Researcher: The target is a TlpA family protein disulfide reductase from Acidobacteriota.

Target sequence: MHHQEGEESLVRYLALATAVVLAACSSSGPRLIPLDAAGYSKLIADHKGQILLVDFWATWCEPCLKELPELARLQKRLPGRFKLLAISADEPEQEGEAVKVLLKSGLTPPFFIKRPGEDDAFIRTVDPVWSGALPAVFLYDRQGRRLRSFIGETQTSVIEAALAELR

Starting minibinder: NKKREKFKEFLKKVRKLAEKKRKGEKLSEEDLKELKELIEIAKKRKFYWWFTAEEEEEVEEKLKELEKELQ

A model of the two together, with the target as the first chain:
């Protein structure tokens, strides 16, 4: 029995390795990377040196759906000026729909989703005065400092003007 | 999304009472009880991620006006 489990462990190890390789090769379509508050803080820290626009959105949010393609176009017009990071506030069941929206909007991976639970802690980590209302765009400087918050429907020209001030 | 549907139901109730007031209809005892419940729900901040900023503003404005009916 225990020697059988040793061999079953080896078989499971090989099958796991095979499944990982196959998943990497055949099912590598974009997925949403889940974030909690610590993951968000690490994401910002890992992008020091870059200007960031962090966009919070959801599949049900009509003004978010209008804004995403506008921000994607802005990034293409201003290559290297900033990095756009999109974070879905959807439940995990909407991941497939969220990926479709992001690709249609002209964004490229990596894509992110807020992990379920701990909403108060997450929101306070991002911006302590934010209610969690969508859409929300946060501008970070190259030192990882949050300089501006754009809550609700915001003209892309306003965001572009704020970016120009960080040259 | 269960939470988004709960917010939409909440918003529909707020809008219904606001429309009654706009039309000059008197709020019934049942309406006033519902209004107190909606105000309490709004105070608890249970709808994170489930509303637009525009919807949040609408709810705040409508409940502020409706609250006068409790005085």
């Amino acid at each position: 029995m225990h020697h059988q489990e040793g061999e079953e462990s080896l078989v499971r190890y090989l099958a796991l390795a095979t499944a990982v390789v196959l998943a990497a090769c055949s099912s590598s379509g974009p997925r949403l990377i889940p974030l909690d508050a610590a993951g968000y803080s690490k994401l910002i820290a890992d992008h020091k040196g870059q200007i960031l626009l962090v966009d919070f959105w959801a599949t049900w949010c009509e003004p978010c759906l209008k804004e995403l393609p506008e921000l994607a176009r802005l990034q293409k017009r201003l290559p290297g000026r900033f990095k756009l990071l999109a974070i879905s506030a959807d439940e995990p069941e909407q991941e497939g729909e969220a990926v479709k929206v992001l690709l249609k909007s002209g964004l490229t991976p990596p894509f992110f989703i807020k992990r379920p639970g701990e909403d108060d802690a997450f929101i306070r980590t991002v911006d302590p005065v934010w209610s969690g209302a969508l859409p929300a765009v946060f501008l970070y400087d190259r030192q990882g400092r949050r300089l501006r918050s754009f809550i609700g429907e915001t003209q892309t020209s306003v965001i572009e003007a704020a970016l120009a001030e960080l040259r | 999304n269960k939470k988004r549907e709960k917010f939409k139901e909440f918003l529909k109730k707020v809008r219904k009472l606001a429309e009654k007031k706009r039309k000059g209809e008197k709020l019934s005892e049942e309406d006033l009880k519902e209004l107190k419940e909606l105000i309490e729900i709004a105070k608890k901040r249970k709808f994170y991620w489930w509303f637009t900023a525009e919807e949040e503003e609408e709810v705040e404005e409508k409940l502020k006006e409706l609250e006068k009916e409790l005085q």

Modeller: All structures and binding effects here are computed estimates, untested by experiment.

Researcher: Does K3E in the binder improve predicted recognition of the target?

Modeller: No, recognition is essentially unaffected. Lys3, in helix 1, only grazes the target's Glu91 and Asp119. Glutamate puts a like charge near Asp119, perhaps offset by small packing gains elsewhere. The starting design remains the parent sequence.

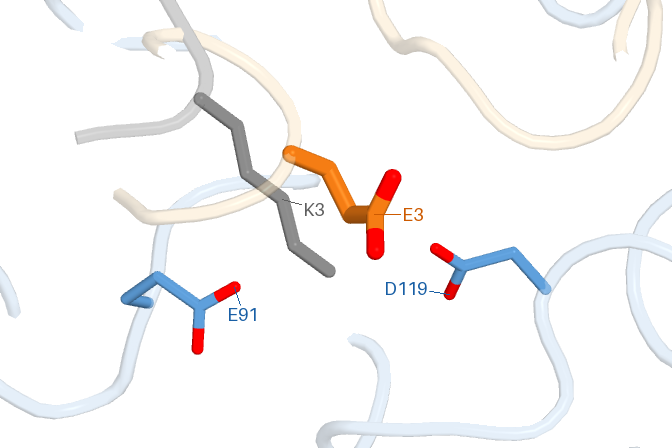
K3E near the target's Glu91 and Asp119, with the old side chain gray, the new one orange and target residues blue. In every panel, a dashed line is a polar contact in that particular model; the description keeps to bonds found in a majority of the models.

Researcher: Would R4W make a stronger or weaker candidate?

Modeller: Far weaker, the prediction says. Arg4, also in helix 1, lies against the target's Trp60. Tryptophan finds no lasting contact, and the binder's Phe51 leaves the target's Ala133. Arginine's flexible chain and flat, charged tip may suit an indole ring better.

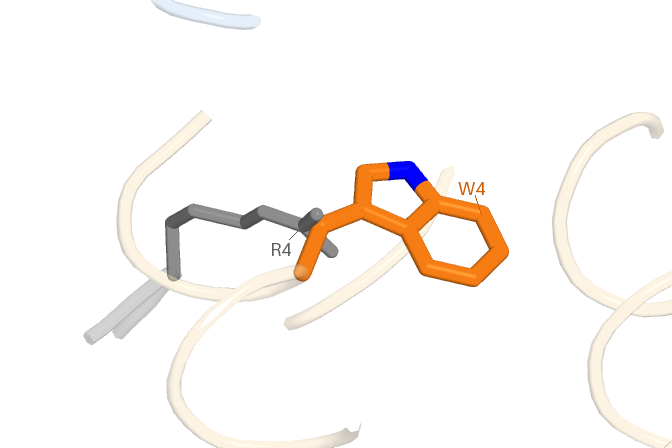
R4W, with the old binder overlaid on the new pose and no target residue near enough to draw.

Researcher: Is the E56L variant a stronger binder?

Modeller: No, it is predicted to be weaker. Glu56, in helix 3, hydrogen-bonds to the target's Ser131. Leucine cannot make that bond and merely brushes the serine, which probably explains the loss. The binder's Thr52 also shifts from the target's Pro63 to Cys61.

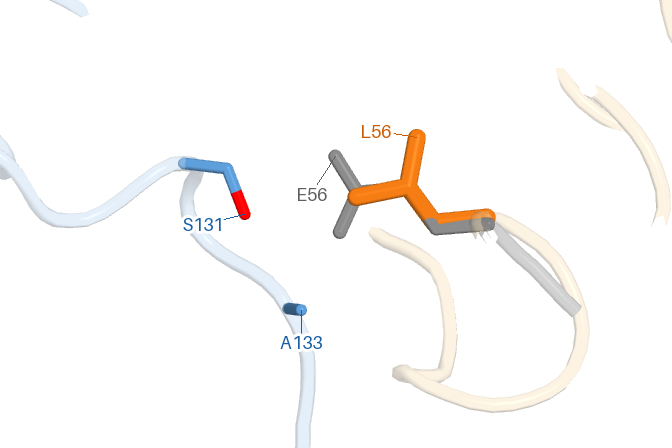
E56L beside the target's Ser131 and Ala133.

Researcher: State how R4A alters the interaction.

Modeller: The modelled interaction is diminished. Alanine gives up the packing on the target's Trp60, presumably because it is too short to reach. The parent sequence keeps Arg4.

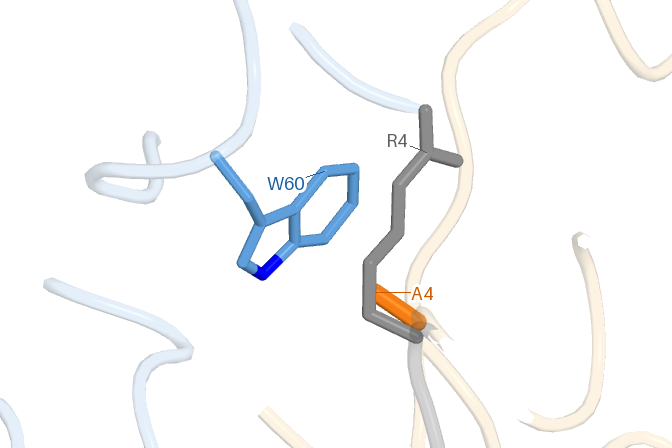
R4A with the target's Trp60.

Researcher: With A53S, would the complex be more or less stable?

Modeller: About equally stable, as computed. Ala53, in helix 3, makes a backbone hydrogen bond with the target's Leu134 and rests against Ile151. Serine loses that packing but keeps the bond, which may be the more important contact.

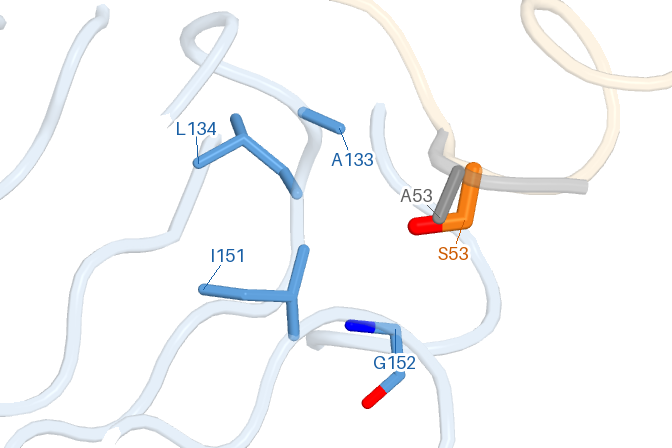
A53S near the target's Ala133, Leu134, Ile151 and Gly152.

Researcher: Does W49L confer improved recognition?

Modeller: Yes, predicted recognition improves. Trp49, in the loop before helix 3, fills a largely hydrophobic site formed by the target's Phe56, Ala89, Lys114, Asp119, Phe122, Ile123 and Trp130. Leucine gives up Phe56, Asp119 and Phe122, but gains packing and a backbone hydrogen bond with Gly132. The smaller side chain may let the loop settle against the target's backbone. The binder's Glu54 also no longer sits close to the like-charged target Glu153. This variant becomes the parent sequence.

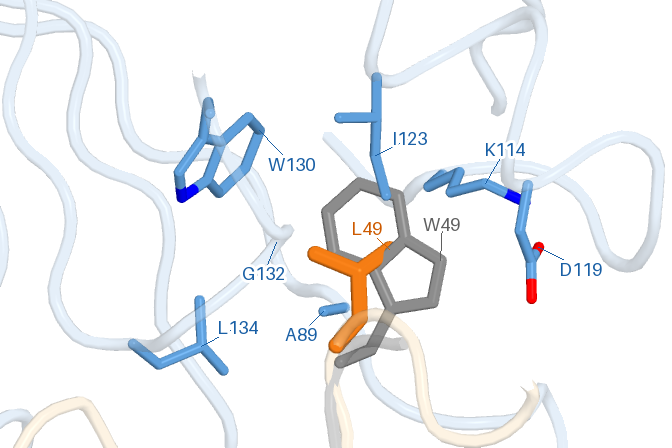
W49L among the target's Ala89, Lys114, Ile123, Trp130 and Gly132.

Researcher: Would adding R4F give a stronger or weaker candidate?

Modeller: Far weaker, by prediction. With phenylalanine replacing the arginine that lies on the target's Trp60, no reliable bound arrangement emerges, so there are no new contacts to interpret.

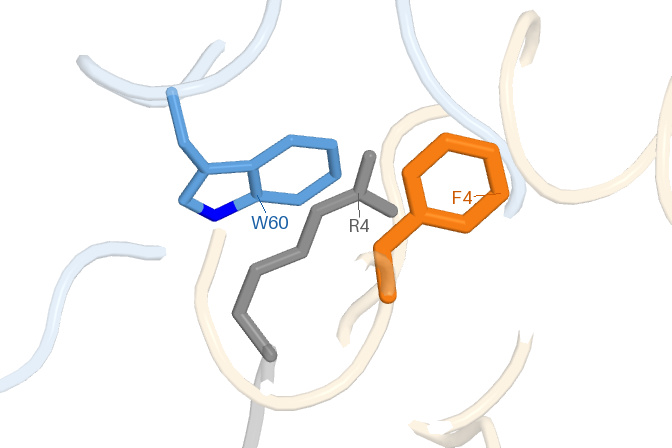
R4F, with the variant overlaid on the earlier design's pose beside the target's Trp60.

Researcher: Is the N1H variant a stronger binder?

Modeller: No, it is expected to bind about as well. Asn1 skims the target's Trp60, Glu91 and Gln94. Histidine hydrogen-bonds to Gln94 and, through its backbone, to Glu91, but bonds at a potentially mobile chain end may be worth little. It is not retained.

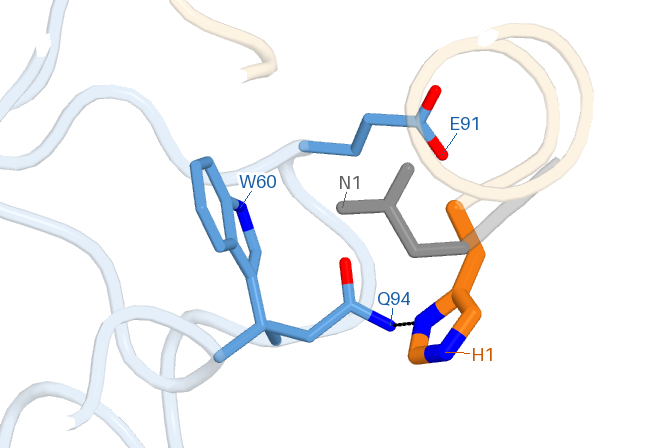
N1H near the target's Trp60, Glu91 and Gln94.

Researcher: How does Y48E alter the interaction?

Modeller: It leaves the predicted interaction much the same. Tyr48, in the loop, covers the target's Asp119, Asp120, Ile123 and Ser131, and hydrogen-bonds to Asp120. Glutamate keeps only the Ile123 packing and brings a like charge near Asp120, while the binder's Ala53 leaves Ile151. The contacts don't explain why this is tolerated.

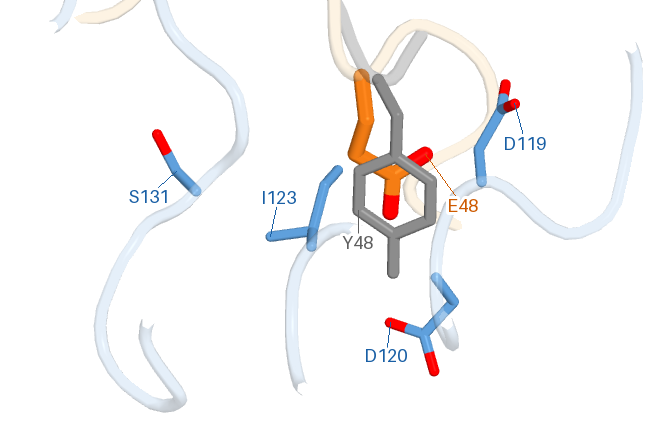
Y48E beside the target's Asp119, Asp120, Ile123 and Ser131.

Researcher: If F51M went in, would the complex be more or less stable?

Modeller: More stable, in the prediction. Phe51 and Met51 both pack against the target's Ala133 and bond from the loop's backbone to that of Leu134. The binder's Glu54 gains a hydrogen bond to the backbone of the target's Glu153, though their like charges approach again. Flexible methionine may fit more easily than a rigid ring. The parent sequence now carries W49L and F51M.

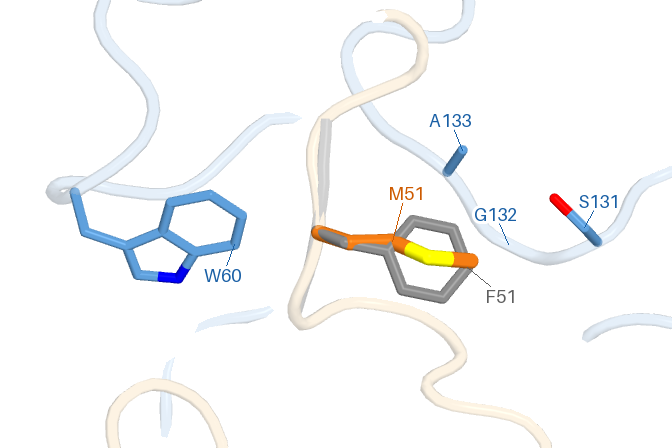
F51M near the target's Trp60, Ser131, Gly132 and Ala133.

Researcher: Does R45P improve recognition?

Modeller: No, modelled recognition worsens. Neither residue at this loop position holds a contact with the target, so the interface offers no explanation. Proline may restrict the backbone leading into the binding segment.

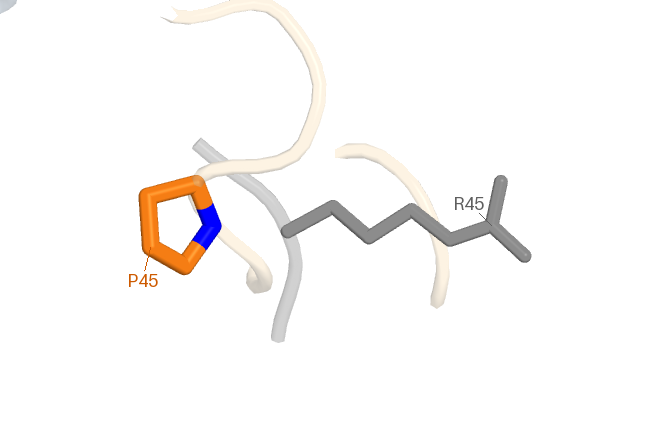
R45P, with no target residue near enough to draw.

Researcher: Would W50Y be a stronger or weaker candidate?

Modeller: Neither; the predictions are about equivalent. Trp50, in the loop, leans on the target's Asp119, whereas tyrosine only grazes it, Trp60 and Ala89. The binder's Lys2 and Lys3 gain backbone hydrogen bonds to Glu91, while its Met51 loses the Ala133 packing and its Glu54 the bond to Glu153. These changes may cancel.

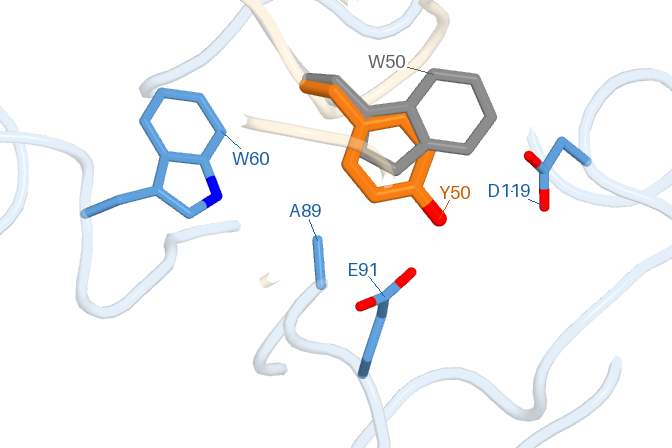
W50Y near the target's Trp60, Ala89, Glu91 and Asp119.

Researcher: Is the Y48P variant a stronger binder?

Modeller: No, its computed binding is similar. Proline keeps tyrosine's contact with the target's Ile123 but drops Asp119 and Asp120. The binder's Leu49 picks up Asp119, while Met51 and Glu54 lose the same contacts as in the previous step. The aromatic ring appears dispensable.

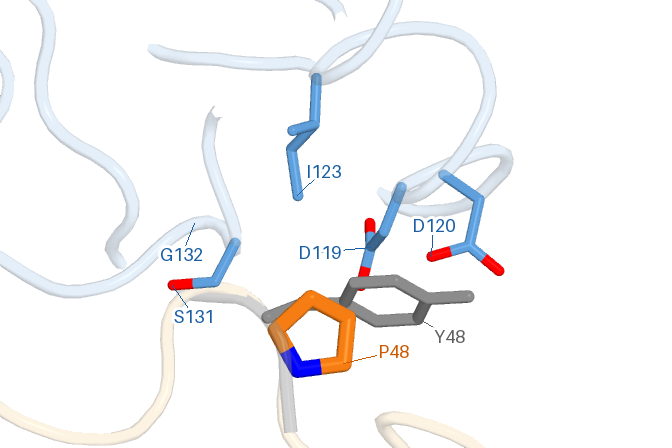
Y48P beside the target's Asp119, Asp120 and Ile123.

Researcher: State how E60M alters the interaction.

Modeller: The predicted interaction is essentially unaltered. The binder's Glu60, in helix 3, has no persistent target contact, and neither does methionine, so the charge there probably matters little.

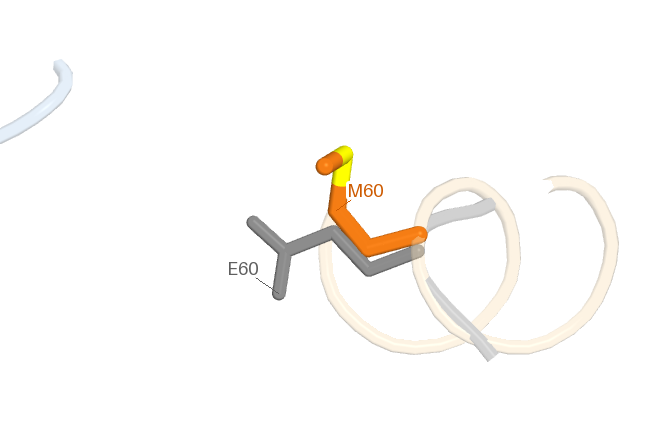
E60M, with no target residue within drawing range.

Researcher: With Y48H, would the complex be more or less stable?

Modeller: About equally stable in the model. Histidine preserves the packing on the target's Asp119, Asp120 and Ile123, and adds hydrogen bonds to Asp120 and the Ser131 backbone. These may merely replace bonds to water. The parent sequence stays as it is.

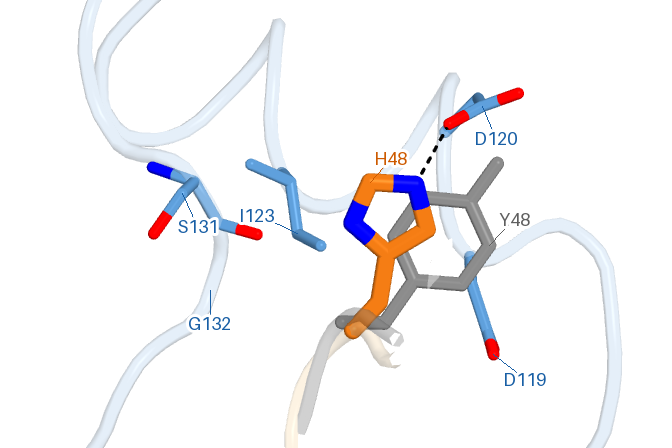
Y48H near the target's Asp119, Asp120, Ile123 and Ser131.

Researcher: Does R4H confer improved recognition?

Modeller: No, predicted recognition worsens sharply. Histidine still packs against the target's Trp60, but the binder's Ala53 leaves Ile151 and its Glu54 loses the bond to Glu153. Touching Trp60 appears insufficient. Arginine's reach and positive charge, which none of its replacements matches, may help position the whole binder.

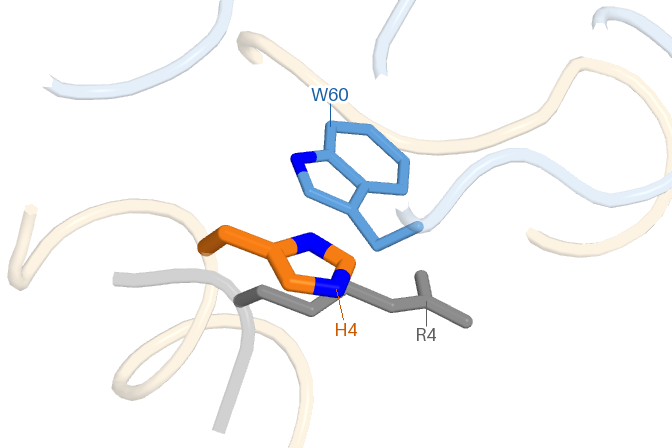
R4H against the target's Trp60.

Researcher: Would A53N make a stronger or weaker candidate?

Modeller: Weaker, the model suggests. Asparagine keeps alanine's contacts with the target's Leu134 and Ile151, and adds packing on Ala133 and Gly152 and a hydrogen bond to the Gly152 backbone. The binder's Lys3 gains a backbone bond to Glu91, but its Glu54 loses the bond to Glu153. Since serine is tolerated, asparagine may be too large here.

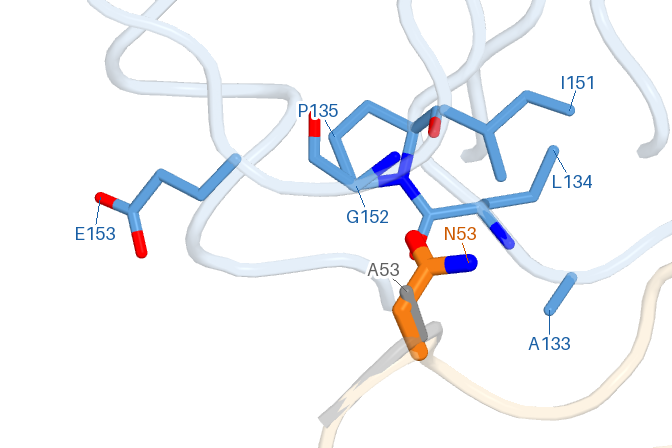
A53N among the target's Ala133, Leu134, Ile151, Gly152 and Glu153.

Researcher: Is the Y48L variant a stronger binder?

Modeller: No, it is predicted to bind about as well. Like tyrosine, leucine covers the target's Asp119, Asp120 and Ile123. The binder's Leu49 and Trp50 gain packing on Asp119 and Asp90 respectively, while its Met51, Ala53 and Glu54 lose contacts with Ala133, Ile151 and Glu153, apparently an even trade.

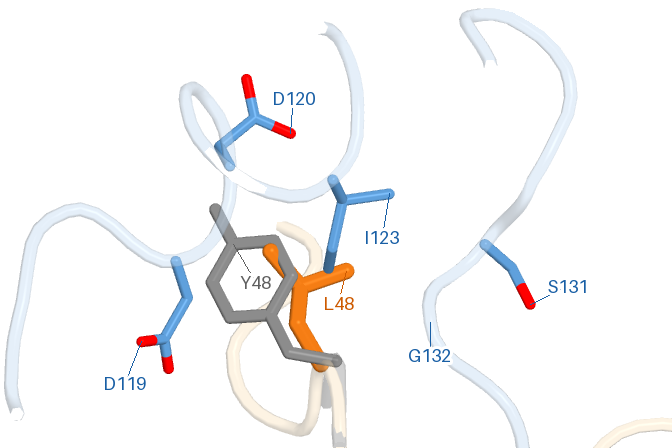
Y48L beside the target's Asp119, Asp120 and Ile123.

Researcher: Which design is best overall?

Modeller: The one carrying W49L and F51M, predicted to bind far better than the start, with a confidently modelled interface.

Final sequence: NKKREKFKEFLKKVRKLAEKKRKGEKLSEEDLKELKELIEIAKKRKFYLWMTAEEEEEVEEKLKELEKELQ

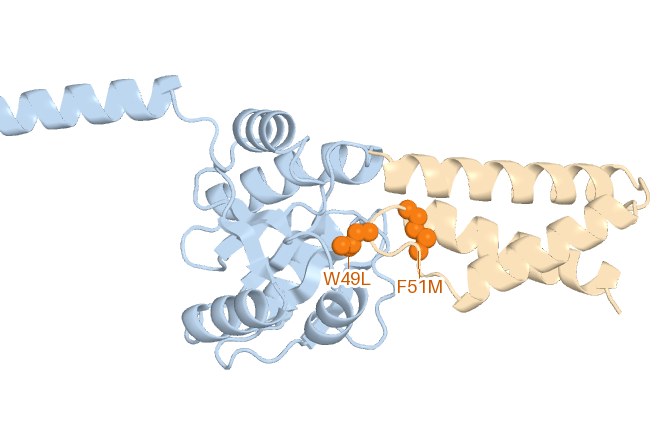
The final complex, with the target pale blue, the binder pale orange and the substituted Leu49 and Met51 side chains as orange spheres.

Researcher: What does this target want from a binder?

Modeller: The predictions favor a loop and adjoining helix that follow the target from Trp130 to Leu134, with binder positions 51 and 53 bonding to the Leu134 backbone. They prefer leucine to tryptophan at 49, against the target's Ile123 and Trp130, and methionine to phenylalanine at 51, against Ala133. Position 53 suits a small residue, alanine or serine. They also favor keeping the binder's Arg4 on the target's Trp60, and its Glu56 bonded to Ser131.

Binder position 48 accepts varied side chains, all touching the target's Ile123, and the substitutions tried at 1, 3, 50 and 60 change little. The predictions argue against rings or alanine at 4, proline at 45, asparagine at 53 and leucine at 56. Extra contacts alone do not reliably improve modelled binding.